Q: How does the starting design, a 78-residue minibinder, sit on its target, the putative pterin-4-alpha-carbinolamine dehydratase of Rhodopseudomonas palustris?

Target: MVERLTGRERQQALQSIAGWREVEGRDAIARSFVFTDFNEAFGFMTRVALVAEKADHHPEWRNVYKTVEVVLTTHDAGGVTRRDIDLAAAMNAIAGQFGVA

Starting binder: SMEEKLYKELKKIVNKLIEVGLKLADKGDYGRAALIVAIVRAGKKYFSEYLKGKLSDEDVKNMIEGLKEFKEVMKKFV

Modelled complex:
Amino acid sequence: MVERLTGRERQQALQSIAGWREVEGRDAIARSFVFTDFNEAFGFMTRVALVAEKADHHPEWRNVYKTVEVVLTTHDAGGVTRRDIDLAAAMNAIAGQFGVA
Amino acid sequence: SMEEKLYKELKKIVNKLIEVGLKLADKGDYGRAALIVAIVRAGKKYFSEYLKGKLSDEDVKNMIEGLKEFKEVMKKFV
Repeated sequence: MVERLTGRERQQALQSIAGWREVEGRDAIARSFVFTDFNEAFGFMTRVALVAEKADHHPEWRNVYKTVEVVLTTHDAGGVTRRDIDLAAAMNAIAGQFGVA
Repeated sequence: SMEEKLYKELKKIVNKLIEVGLKLADKGDYGRAALIVAIVRAGKKYFSEYLKGKLSDEDVKNMIEGLKEFKEVMKKFV
């Protein structure tokens, strides 16, 4: 069973994932990724989809042209867990392959 | 139980399919990589129906064999 992150553990986890911000009014984290074009945005989403399927944990996200907006939370836990942090880190790493920091 | 056995078999083939999908995505074959995502999700949904009692053990075994065959086809494009 995966539990919601709180306290110092939460703060340390959030510091490990650059570019992600806590969502106001909701226990969730969010980040926007902007790529060069749609092809890169779709390539990013495709790789993330494979990682998400392996982890059995999926983002709330939307894509408009070269922009991908992402929200992560763990519904069963009522908030952000280690699973969300791990997926956020994977998304950062994948985005980095396209030169997006 | 048979349910646990079939779940472990499904998880094994799903992981192998994802490995193939990541190799395809690495070389820019996003079409086939996305197809693998769709097939994996369909397989998981099919198994969910089995857990609800709507499908037989044989139905799931046939689905798993189909996934193995699909993997062999997709590997040719890696």

A: All structures and outcomes here are computed predictions, unverified by measurement. On the binder's first helix, Ile18 and Leu22 meet target Leu50, while Asp26 pairs with target Arg47. On the second, Tyr30 lies against target Phe42 and Gly43, Val37 covers target Ala49 and Leu50, and Val40, Arg41 and Lys44 surround target Glu53. This design is our first reference, the running best on which each step is made and judged.

Q: The first step is Tyr30Ser/Ile36Val. Tyr30 rests on target Phe42 and Gly43, while Ile36 grazes target Leu50. What happens?

A: The pair is predicted to weaken binding greatly, and no reliable bound arrangement emerges. Losing the aromatic ring is the likelier cause, though the substitutions are not separated.

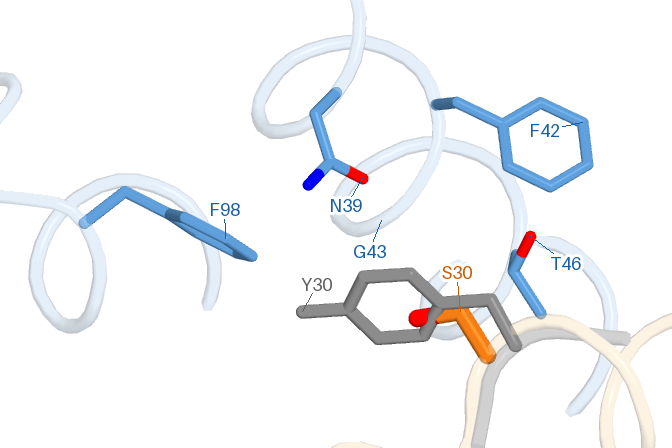
Tyr30Ser, with the old side chain in gray, the new in orange, and target residues including Phe42 and Gly43 in blue. Here and below, any dashes link polar atoms that lie close in one sampled model; the description keeps to bonds found in a majority of the models.

Q: What about Leu22Met/Tyr30Thr/Arg41Ser? Leu22 touches target Leu50, Tyr30 covers target Phe42 and Gly43, and Arg41 has a salt bridge to target Glu53 and a hydrogen bond to target His58.

A: It comes out behind in the prediction. The binder's placement is too uncertain to read contacts, and with three interface positions altered, none can be singled out.

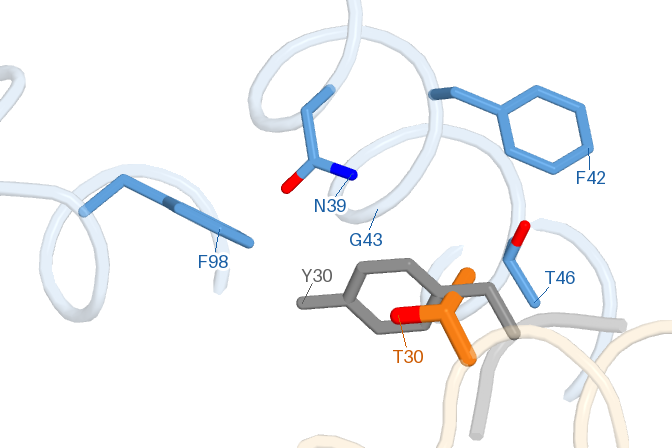
Tyr30Thr near target Asn39, Phe42 and Gly43.

Q: In Leu35Phe/Val40Ile/Asn62Lys, only Val40 starts with a lasting contact, against target Glu53. How does it fare?

A: The modelled interface improves, and this becomes the reference. Ile40 still leans on target Glu53, while Phe35 and Lys62 have no consistent target partner, so the contacts do not explain the gain.

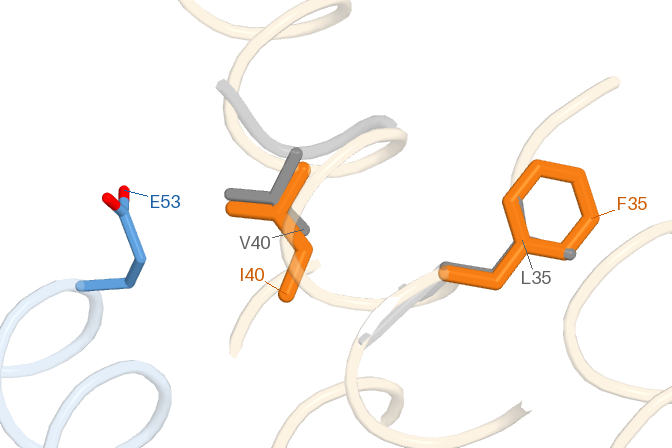
Val40Ile and Leu35Phe, shown with target Glu53.

Q: Arg41Gln/Asp59Glu changes the arginine that engages target Glu53 and His58, plus a third-helix residue outside the interface. What follows?

A: Binding is predicted to weaken sharply, with no dependable placement of the binder. Neutral glutamine cannot keep the salt bridge, which plausibly matters, but Asp59Glu may contribute.

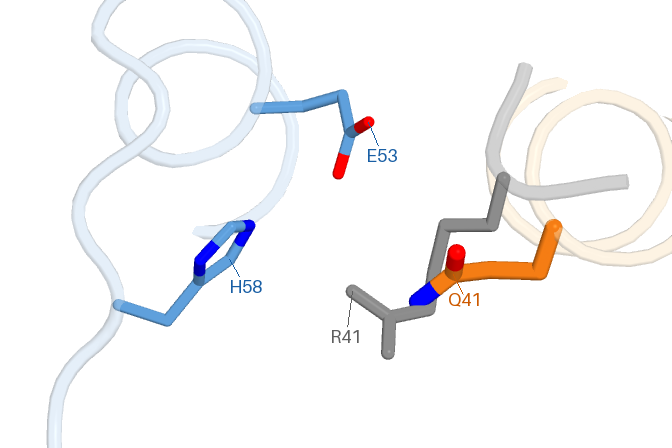
Arg41Gln beside target Glu53 and His58.

Q: And Lys16Gln/Ile40Val/Gly66Ala? Ile40 touches target Glu53, and the other two make no regular target contact.

A: The prediction is about level, so the reference stays. Val40 also reaches target Glu53, and binder Glu19 gains a salt bridge to target Lys54. Either branched side chain seems acceptable at position 40.

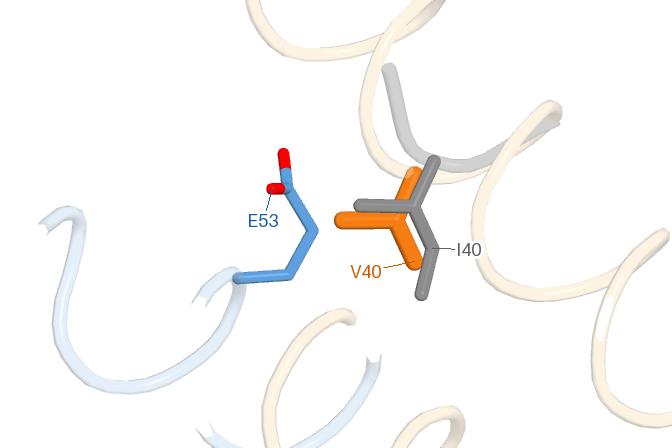
Ile40Val next to target Glu53.

Q: Leu22 sits against target Leu50. What does Leu22Tyr do alone?

A: It is predicted to strengthen binding and is carried forward. Tyr22 keeps target Leu50 and adds target Arg47 and Val51. The larger ring probably covers more of this helix face, where even arginine offers a nonpolar stretch of side chain.

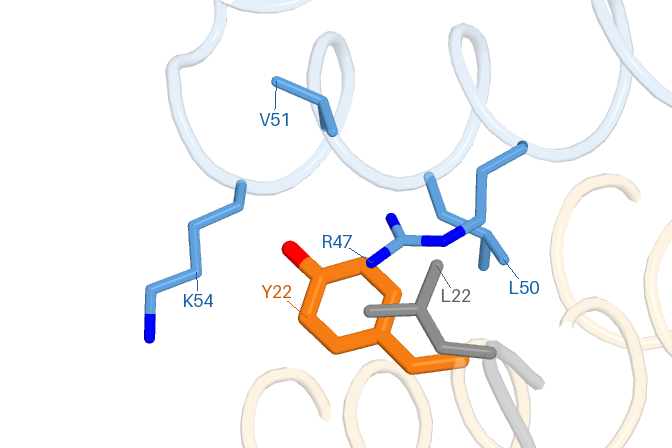
Leu22Tyr among target Arg47, Leu50, Val51 and Lys54.

Q: Next is Glu19Gly/Tyr30Gln. In the reference, Glu19 has no stable target partner, while Tyr30 touches target Asn39, Phe42, Gly43 and Phe98. What is the result?

A: The modelled interface deteriorates badly. Gln30 hydrogen-bonds to target Asn39 and stays on Phe42 and Gly43, but misses Phe98. Target Arg47 loses binder Tyr22 and Asp26, though it gains a hydrogen bond to the backbone of binder Ala25. Polar bonds may be a poor exchange for the ring, and glycine may also loosen the first helix.

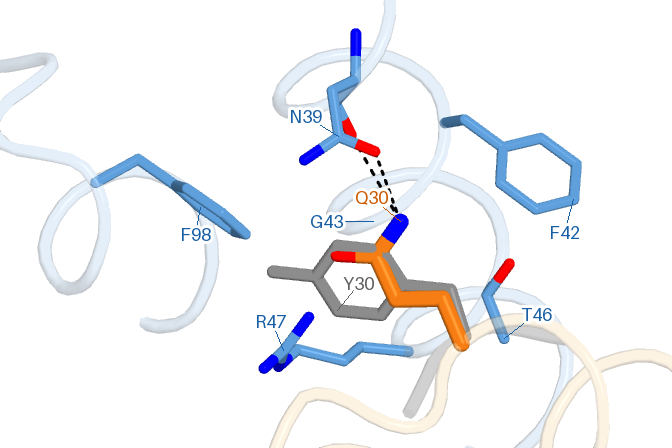
Tyr30Gln with target Asn39, Phe42, Gly43 and Phe98.

Q: Arg41 lies along target Glu53 and pairs with its charge. How does Arg41Ser do by itself?

A: It is predicted to diminish binding. Ser41 hydrogen-bonds to target Glu53, but the salt bridge goes, and binder Ile18 and Ile40 lose touch with that glutamate. Serine likely lacks the reach and charge this site favors.

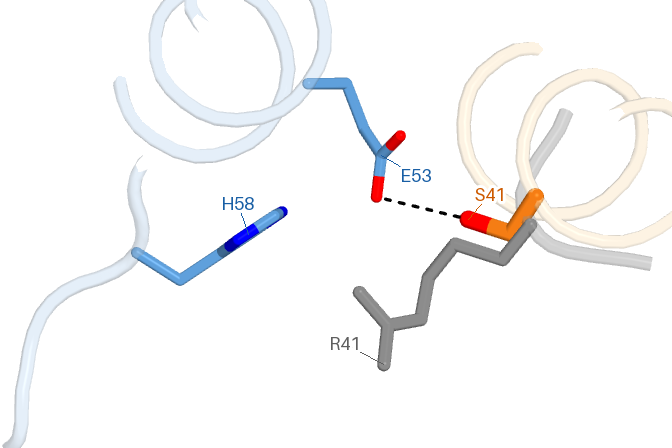
Arg41Ser facing target Glu53 and His58.

Q: Leu24Phe/Arg41Gln replaces the same partner of target Glu53, along with a leucine outside the interface. Where does it land?

A: Behind the reference in the prediction. Gln41 both touches and hydrogen-bonds to target Glu53, which suggests that reach without positive charge is not enough, although Leu24Phe could play a part.

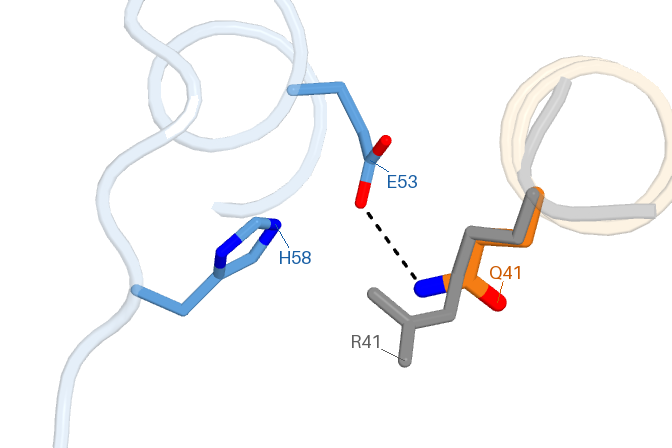
Arg41Gln with target Glu53 and His58.

Q: What of Asn15Trp/Tyr22Phe/Asp26Gln? Asn15 brushes target Lys54, Tyr22 covers target Arg47, Leu50 and Val51, and Asp26 forms a salt bridge with that arginine.

A: This step is predicted to diminish binding substantially. Trp15 settles against target Lys54, but Phe22 keeps only target Leu50 and Val51, and Gln26 offers target Arg47 just a hydrogen bond. A looser hold on that arginine is a reasonable explanation, with no single substitution isolated.

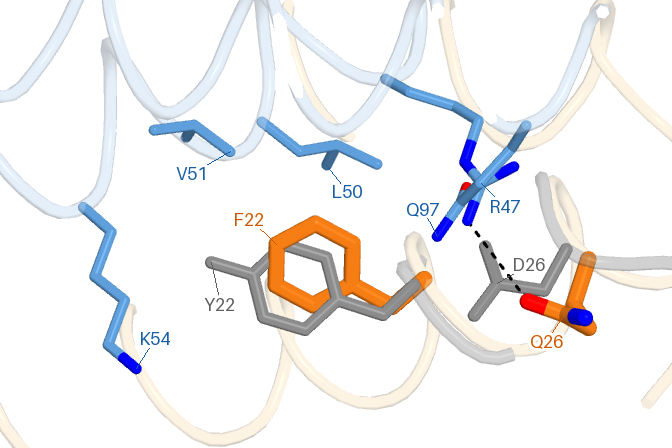
Tyr22Phe and Asp26Gln near target Arg47, Leu50 and Val51.

Q: Ser48Asp/Glu49Asp/Leu51Lys alters second-helix binder residues with no persistent target contact. What does the prediction say?

A: It is essentially unchanged, and the reference stands. The new side chains also stay out of the interface, which probably explains the tolerance.

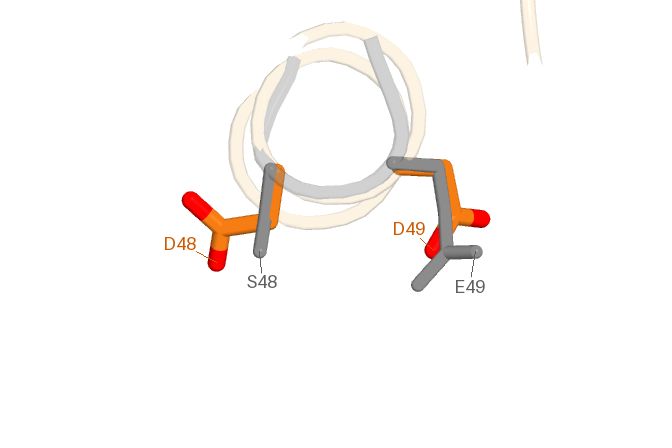
Ser48Asp and Glu49Asp, with no target residue near enough to draw.

Q: In Lys23Glu/Ala25Trp, Lys23 has no regular target partner and Ala25 touches target Arg47. How does that turn out?

A: It is predicted to boost binding, and both substitutions enter the reference. Trp25 lies against target Gly43, Thr46, Arg47, Ile94, Gln97 and Phe98, and hydrogen-bonds to the Gly43 backbone. Binder Ala34 also meets target Phe42, while Glu23 stays outside the interface. Tryptophan's broad ring and hydrogen-bond donor appear to suit this patch between target helices, though its effect is not isolated.

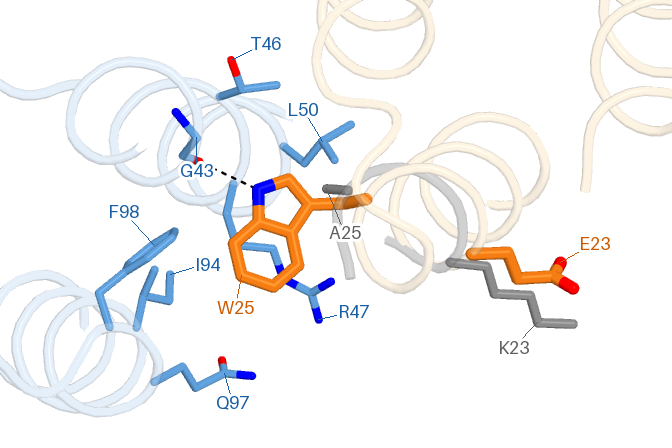
Ala25Trp and Lys23Glu, with target Gly43, Arg47, Ile94 and Phe98.

Q: Tyr22 now rests on target Arg47 and Leu50. What does Tyr22Lys do?

A: It comes out far behind in the prediction. Lys22 still touches target Arg47 but leaves Leu50, and its positive charge sits close to target Arg47 and Lys54. Binder Asp26 also loses its salt bridge. Repulsion and lost nonpolar contact may both contribute.

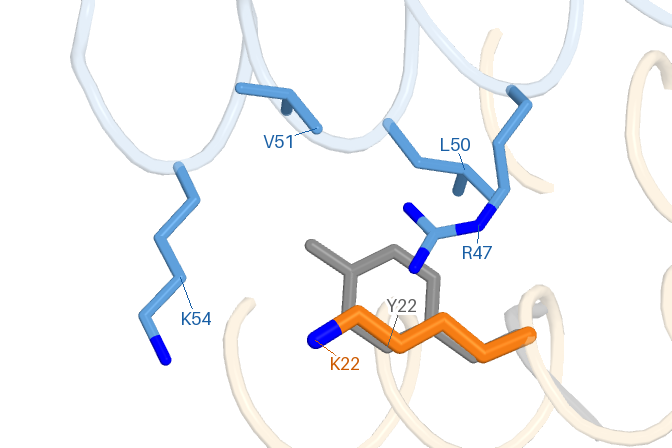
Tyr22Lys amid target Arg47, Leu50 and Lys54.

Q: And Tyr22Gln/Ala34Asn, changing that same tyrosine and the alanine against target Phe42?

A: The modelled interface deteriorates severely. Asn34 stays on target Phe42, but Gln22 touches only target Arg47, and binder Asp26 again loses its salt bridge. Since glutamine is neutral, lost cover of target Leu50 may be the problem it shares with lysine, although Ala34Asn could add to it.

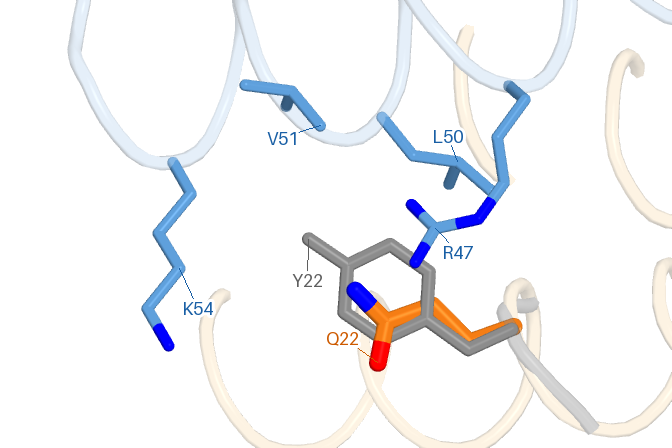
Tyr22Gln beside target Arg47, Leu50 and Val51.

Q: How about Asn15Tyr/Tyr30Asn/Ile36Tyr? Asn15 and Ile36 skim target Lys54 and Leu50 respectively, and Tyr30 spans target Asn39, Phe42, Gly43 and Phe98.

A: It is predicted to weaken binding greatly, and no trustworthy complex is available to show contacts. That fits the other replacements of Tyr30, though each comes with additional substitutions.

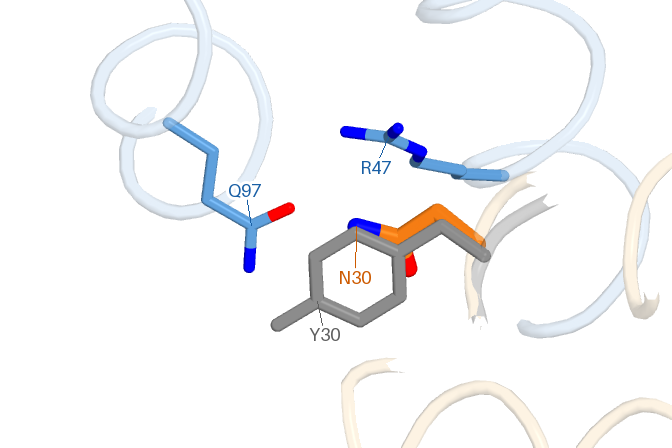
Tyr30Asn, with the old binder laid onto the new pose and target Arg47 and Gln97 drawn.

Q: Which design is best overall?

A: The one carrying Leu22Tyr/Lys23Glu/Ala25Trp/Leu35Phe/Val40Ile/Asn62Lys. It comes out far ahead of the start in the prediction, with a confidently modelled interface.

Final binder: SMEEKLYKELKKIVNKLIEVGYELWDKGDYGRAAFIVAIIRAGKKYFSEYLKGKLSDEDVKKMIEGLKEFKEVMKKFV

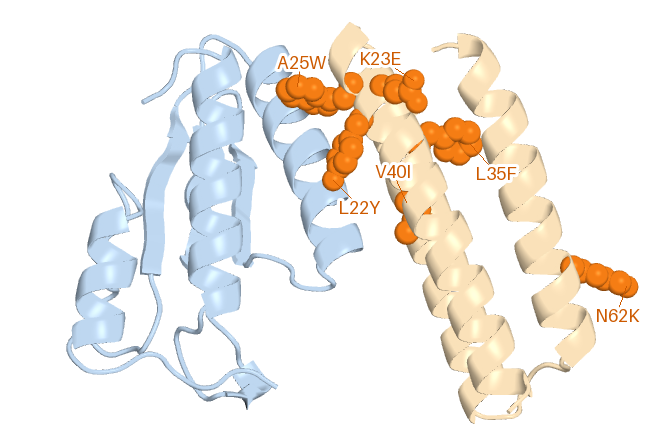
The final complex, with the target pale blue, the binder pale orange, and side chains that differ from the start as orange spheres.

Q: So what does this target want from a binder?

A: The predictions favor aromatic side chains at three binder positions: tyrosine at 22 over target Arg47 and Leu50, tryptophan at 25 between target Gly43 and Ile94, and tyrosine at 30 against target Phe42 and Phe98. The evidence is cleanest at 22, where single substitutions isolate the effect. Binder Ile18, Ala34, Val37 and isoleucine or valine at 40 complete the nonpolar surface.

They also favor complementary charges, with binder Asp26 opposite target Arg47, and binder Arg41 and Lys44 around target Glu53. In the final model, Lys44 holds that salt bridge while Arg41 only rests against the glutamate, so arginine's shape may matter alongside its charge.

The predictions argue against lysine or glutamine at 22, smaller polar residues at 30, and serine or glutamine at 41. A new hydrogen bond does not appear to repay the loss of a well-seated ring or a salt bridge on this surface.